Scientist: The target is a bacterial DUF6306 domain-containing protein, with this sequence: MNRNTAGGVIEFLNRMLEAERAGVKVLSDLIPKIANARTRELARKFLRDEGMNCQILKAMIENAGHEASKETGDFVQKVEALPNVDEKIALLIKGQEWVAKEIRKNRNAAANVSEGMFLEAIKIQHEENVDALKELVGESASGGK

The starting minibinder is: MSYFERVAKRFEKFIEKYEKNGSSDDEEDYETAKKLLKLMKKLEKAMKKIESDDEVYEYFSNILK

This is the structural model for those sequences.
């Protein structure tokens, strides 16, 4: 199996960059609308972390001699189409799960150890984000009854 | 420990291991790790100075264009 062509790994890194960029946009718009202080503070943490992830992913792509994507994808539009903050948060959780799943499926995509270490870090971060958000949403859903 | 601190520590451990026992086959990866670690620390320093969500978004806005 030949998985380390420069095009393949760069395409994957750009997909991850686009996903994190979408997360930054979604979080920046959503944070002022989140009423729950714990959820809002968690979202602020995600915003900072994902913004930094964008910069590191961009640097990895450029260090490999390629142009980093400026695209965002359709996730922002999907979140904007939802009428409620709670629904937007639920979709945000799915977005976090998607990133972690993609890295899991592509764990051999990295061209070098440094890229692998950073992608693993993003995966773990998103798994932790999912757990944290689900805990807060689960508390709301239970308490909402 | 922040996400950023945990990632930086992983990179520091890799760099340290290479400096003690690395081979020439790993040199490009070692140089990449040093560059990424330097960038991570620069970003962390910049983020500590920023107190509002709007400033965070603006700081990263050149990526969103």

Colleague: All structures and binding effects here are predicted by computation rather than measured at the bench.

Scientist: Compare the variant carrying binder edits F11L, L43F and L64A with the parent sequence. Which is predicted to bind more tightly?

Colleague: The parent, by a wide margin. Leucine 11 keeps the target's M117 but loses S114 and F118. Phenylalanine 43 trades target Q55 and I56 for G51, and alanine 64 gives up V24 and K25, though its backbone hydrogen-bonds to R21. Packing thins on all three binder helices, so no single edit can be blamed.

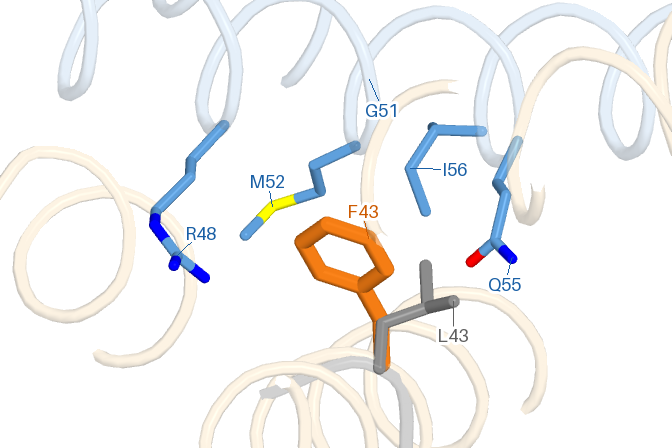
L43F near target M52, Q55 and I56, with the old side chain gray, the new one orange and target residues blue. Here and below, any dashes link polar atoms that lie close in one sampled model; the text counts only contacts that most of the models share.

Scientist: Are Y3F, F4S and I63F together favourable or unfavourable for predicted binding?

Colleague: Unfavourable. Without its hydroxyl, binder residue 3 loses its hydrogen bond to target N53 and its contact with D49. Serine 4 hardly reaches target M52, which phenylalanine covered. Phenylalanine 63 stays against target Q55 but loses C54 and the backbone bond to R21.

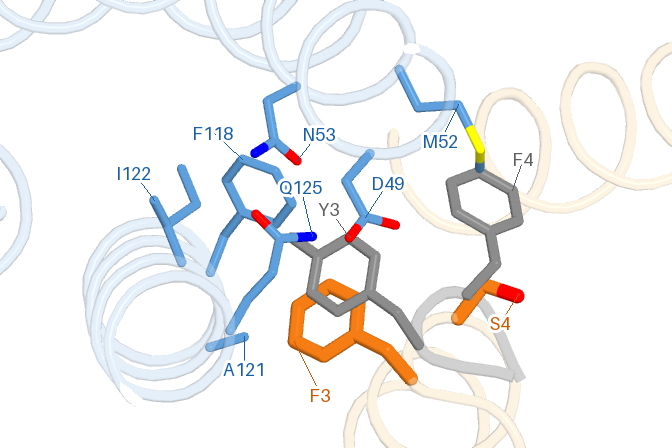
Y3F and F4S near target D49, M52, N53 and A121.

Scientist: Would you expect I50G, I63L and L64E to destabilise the complex?

Colleague: No, its stability likely stays about the same. Glycine 50 loses a backbone hydrogen bond to target R48, and leucine 63 moves its own from R21 to K58. Glutamate 64 exchanges packing against target V24 and K25 for a salt bridge with R21, which may offset the losses.

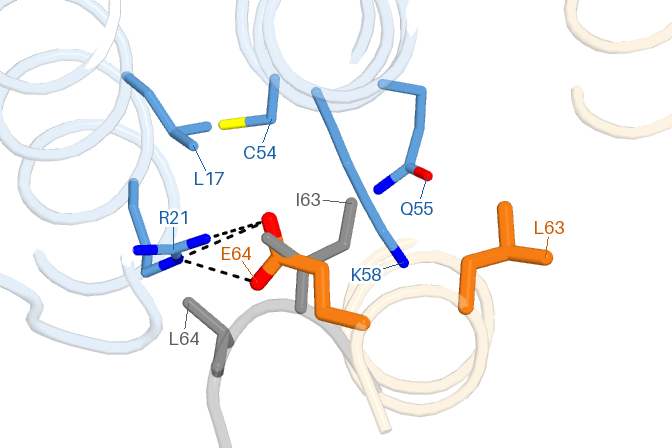
L64E and I63L near target R21, Q55 and K58, with the old binder superimposed on the new pose.

Scientist: I'm tempted to drop I63H. Would that mean missing a better binder?

Colleague: No, it is predicted to bind about the same. Histidine loses isoleucine's contacts with target C54 and R21 but hydrogen-bonds to Q55, apparently an even trade.

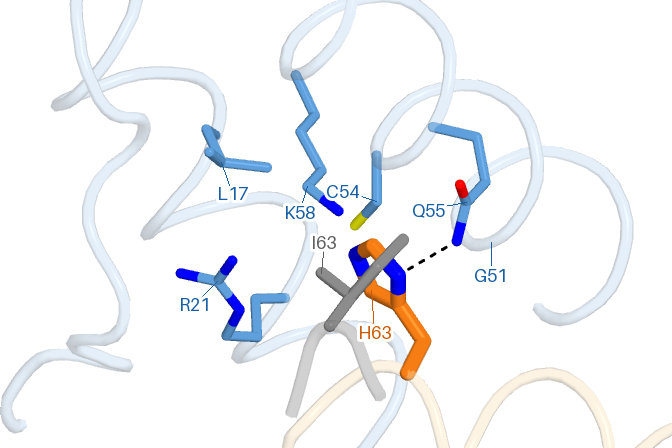
I63H beside target R21, C54 and Q55.

Scientist: Relative to the parent sequence, is the F4H variant a tighter or looser binder?

Colleague: Tighter, in the prediction, so it becomes the parent. Histidine still lies against target M52, and adds contact with D49 and a hydrogen bond to N53. The binder's Y3 gives up those two partners and bonds to the backbone of target I122. A ring with polar nitrogens seems to suit this spot, where a greasy methionine adjoins polar residues.

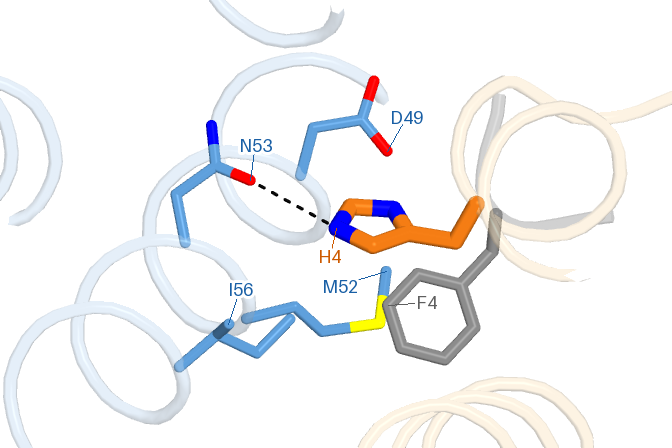
F4H beside target D49, M52 and N53.

Scientist: Would F11L with F60Y leave the binder binding any differently?

Colleague: Yes, more weakly, as modelled. Leucine 11 keeps target S114 and M117, but tyrosine 60 retains only G51, losing M52 and Q55. Its hydroxyl may fit poorly against that helix. The salt bridge from binder R6 to target E128 also goes.

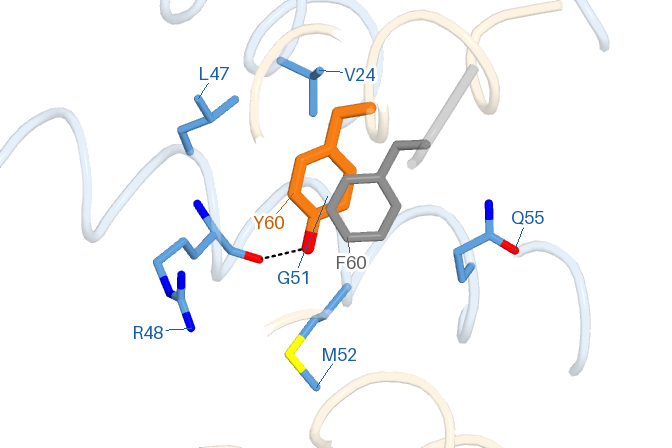
F60Y near target G51, M52 and Q55.

Scientist: Between the D29E, F60Y variant and the parent sequence, which should bind more tightly?

Colleague: The parent is predicted to. The binder's D29 hydrogen-bonds to target S114 and the backbone of V113 and S114, apparently capping the start of a helix. Glutamate, one carbon longer, loses all those bonds. Tyrosine 60 gains target R48 but again loses Q55, so either edit could be responsible.

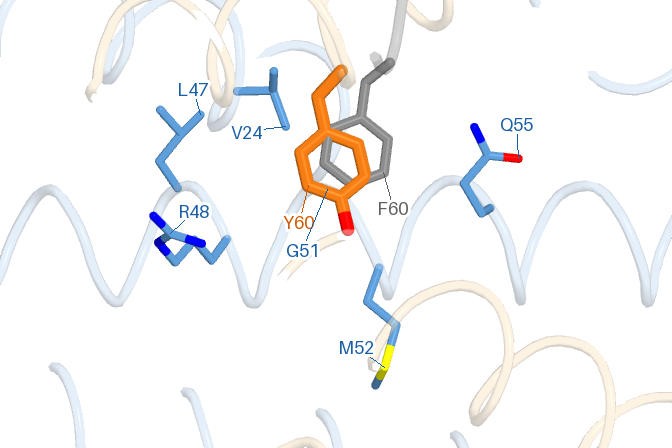
F60Y near target R48, G51, M52 and Q55.

Scientist: Is the pair F14Y and L64I favourable or unfavourable?

Colleague: Favourable for predicted binding, and both carry forward. Tyrosine 14 rests on target V113 and M117, as phenylalanine did. Isoleucine 64 keeps target V24 and K25 and adds R21, while neighbouring binder I63 reaches target L17. A snugger fit at the binder's tail is plausible, though neither edit is isolated.

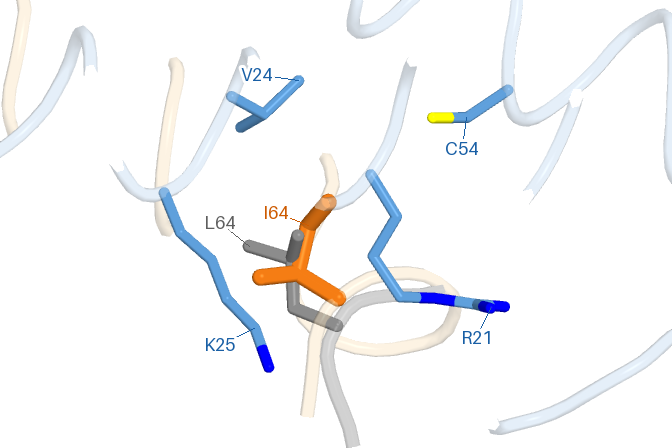
L64I beside target R21, V24 and K25.

Scientist: Would you expect H4Y, K35D and L43Y to destabilise the complex?

Colleague: Yes, that is likely. Tyrosine 4 keeps target M52 but loses D49 and the N53 hydrogen bond, both of which pass to binder Y3. Residue 35 goes from grazing target N63 to no lasting contact. Tyrosine 43 gains hydrogen bonds to the backbone of target R48 and M52 but leaves I56, as phenylalanine did. Extra hydrogen bonds evidently don't guarantee a better design.

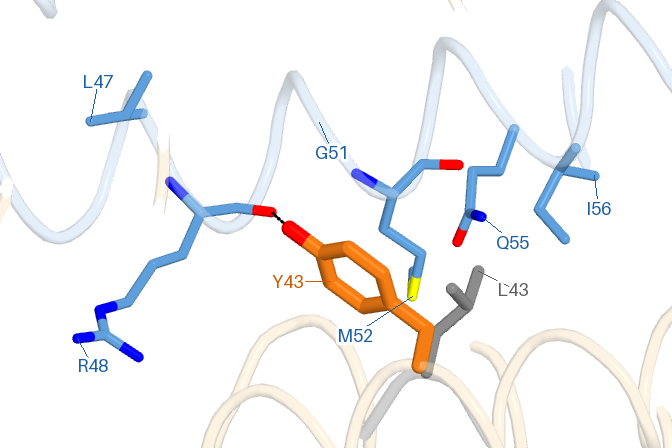
L43Y near target R48, M52, Q55 and I56.

Scientist: If I drop the F11Y, T32L, I63V variant, do I miss a better binder?

Colleague: Yes, keep it; it is predicted to bind better and becomes the parent. Tyrosine 11 preserves the packing against target S114 and M117 and adds a hydrogen bond to the S114 backbone. Leucine 32 settles against target N63 and S114, which threonine only brushed. Valine 63 loses target L17 but keeps its other partners. The first two look the likelier contributors, but the credit can't be divided.

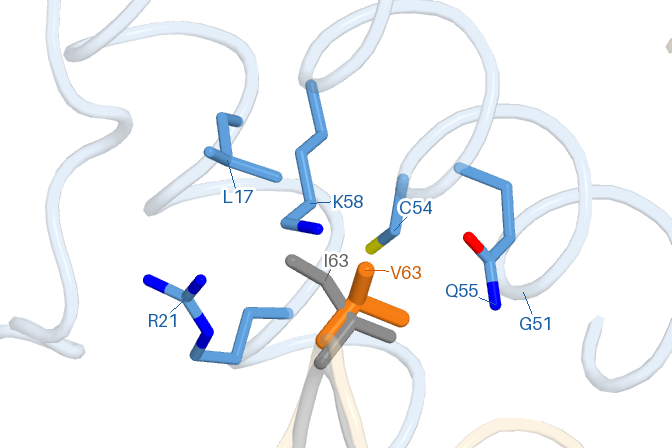
I63V near target R21, C54, Q55 and K58.

Scientist: Is the E16D variant tighter or looser than this parent?

Colleague: Neither; predicted affinity is about equal. Binder residue 16 has no persistent contact with the target in either form, and the edit preserves its charge.

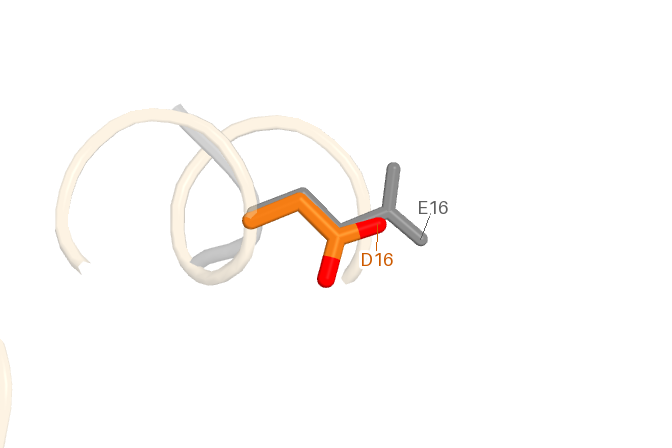
E16D, with no target residue close enough to be drawn.

Scientist: Would V7L make any difference to binding?

Colleague: Essentially none is predicted. Leucine meets the same target residues as valine, F118 and A121, so this hydrophobic patch seems to accept either size.

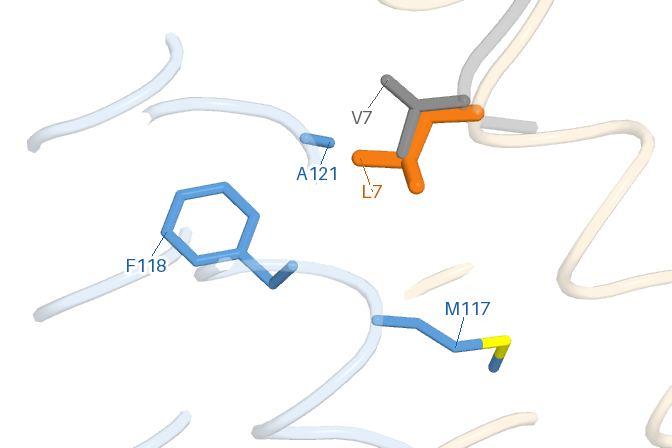
V7L beside target F118 and A121.

Scientist: Compare the V7L, L43M, N62D variant with the parent sequence. Which binds more tightly?

Colleague: Neither; their predictions look equivalent. Residues 7 and 43 keep their partners. Aspartate 62 retains asparagine's hydrogen bond to target Q55 and adds a salt bridge with K58. The contacts don't explain why that brings no gain.

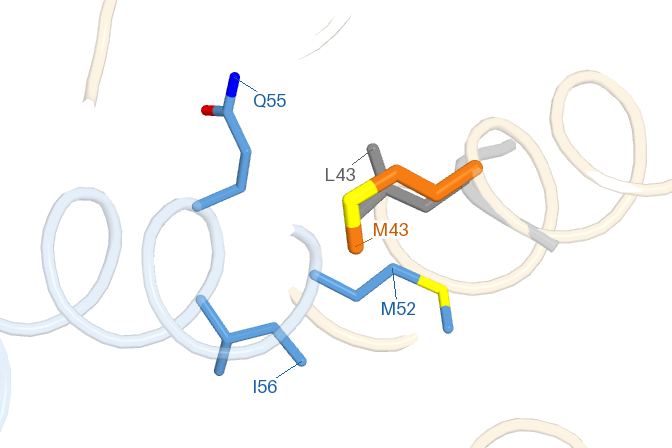
L43M beside target M52, Q55 and I56.

Scientist: Is L43M on its own favourable or unfavourable?

Colleague: Neither; the computed effect looks neutral. Flexible methionine covers target M52, Q55 and I56 just as leucine does, whereas both aromatic replacements lost I56.

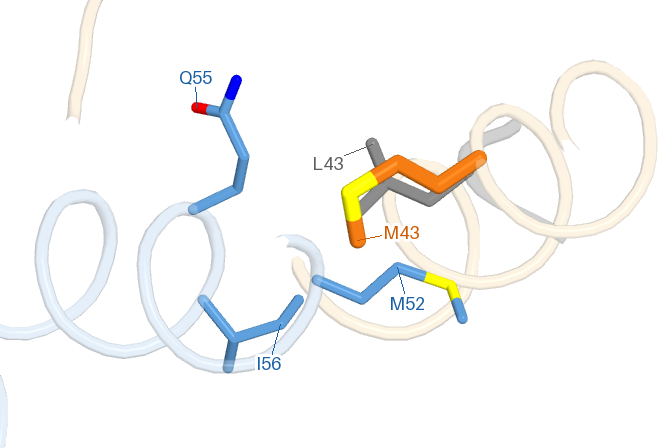
L43M as a lone edit, near target M52, Q55 and I56.

Scientist: Would you expect D53V to destabilise the complex?

Colleague: No, stability likely stays much the same. The binder's aspartate forms salt bridges with target R44 and R48. Valine gives those up, keeps target L47 and gains S28 and I31. Hydrophobic packing may be making up for the lost charge pairing.

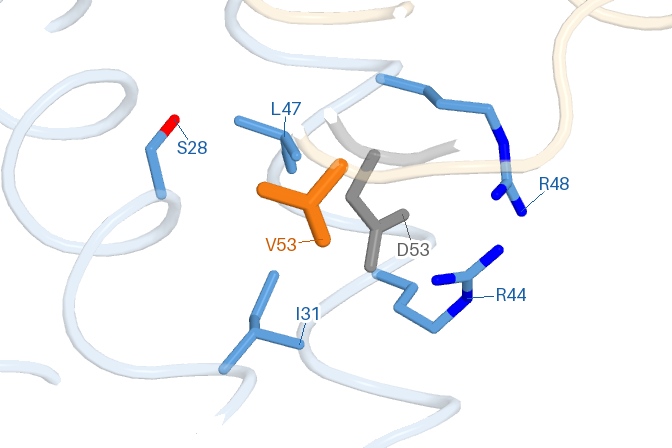
D53V among target S28, I31, R44, L47 and R48.

Scientist: Would dropping E51T with Y57L cost me a better binder?

Colleague: No, predicted binding is about the same. Threonine 51 loses the backbone hydrogen bonds to target R44 and R48, and leucine 57 keeps S28 but no longer reaches V24 or K25. Why these losses are tolerated isn't evident from the contacts.

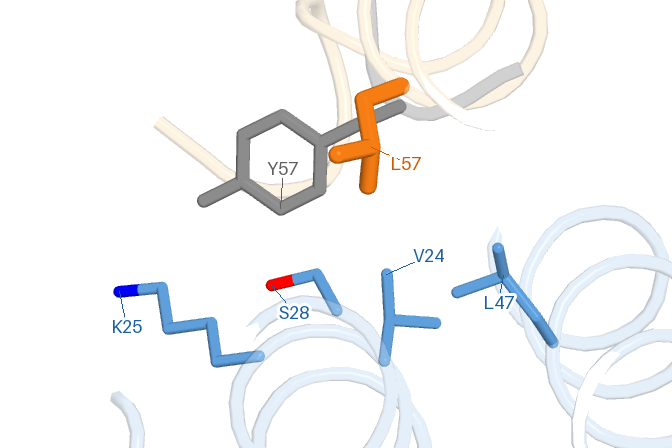
Y57L near target V24, K25 and S28.

Scientist: Is the R6E, D29E, Y57I variant tighter or looser than the parent sequence?

Colleague: Far looser, by prediction. Reversing the charge at binder position 6 removes the salt bridge with target E128 and may repel it. Glutamate 29 again loses the hydrogen bonds to target V113 and S114. Isoleucine 57 retains only target S28, as the tolerated leucine did, so I suspect the first two edits more.

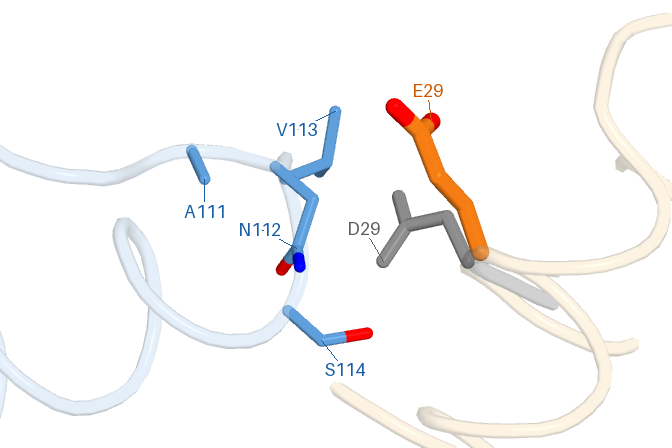
D29E beside target N112, V113 and S114.

Scientist: Which design is best overall?

Colleague: The one carrying F4H, F11Y, F14Y, T32L, I63V and L64I. It is predicted to bind far better than the starting design, with a confidently modelled interface. Its sequence is: MSYHERVAKRYEKYIEKYEKNGSSDDEEDYELAKKLLKLMKKLEKAMKKIESDDEVYEYFSNVIK

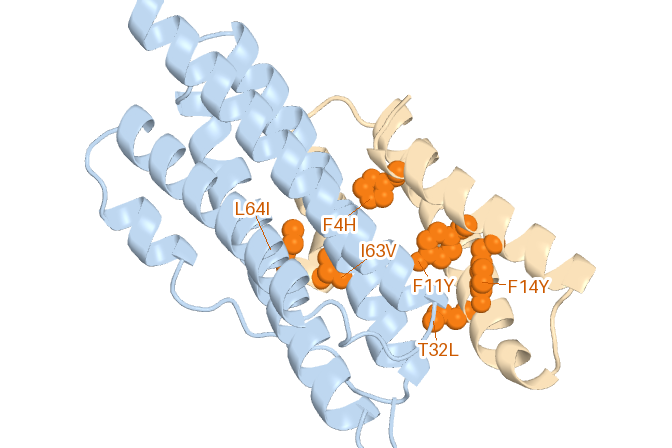
The final complex, with the target pale blue, the binder pale orange and side chains that differ from the start as orange spheres.

Scientist: What does this target want from a binder?

Colleague: The predictions favour a hydrophobic face with well-placed polar groups. On the binder's first helix, that means Y3 against target A121 and Q125, H4 bridging M52 and N53, R6 opposite E128, valine or leucine at 7 against F118, and tyrosines at 11 and 14 over M117. The second helix offers a short aspartate at 29 for target V113 and S114, L32 beside N63, and aliphatic side chains at 36, 39, 40 and 43 along target M52, I56 and M60. On the third, they favour F60 against target G51, M52 and Q55, and I64 near V24 and K25. Binder positions 16, 53, 57 and 63 leave some freedom.

They argue against lengthening D29, making position 6 acidic, putting an aromatic at 43, a tyrosine at 60 or a leucine at 11, and replacing the ring at 4 with serine or tyrosine. Each of those appears only alongside other edits, so the individual warnings are inferences.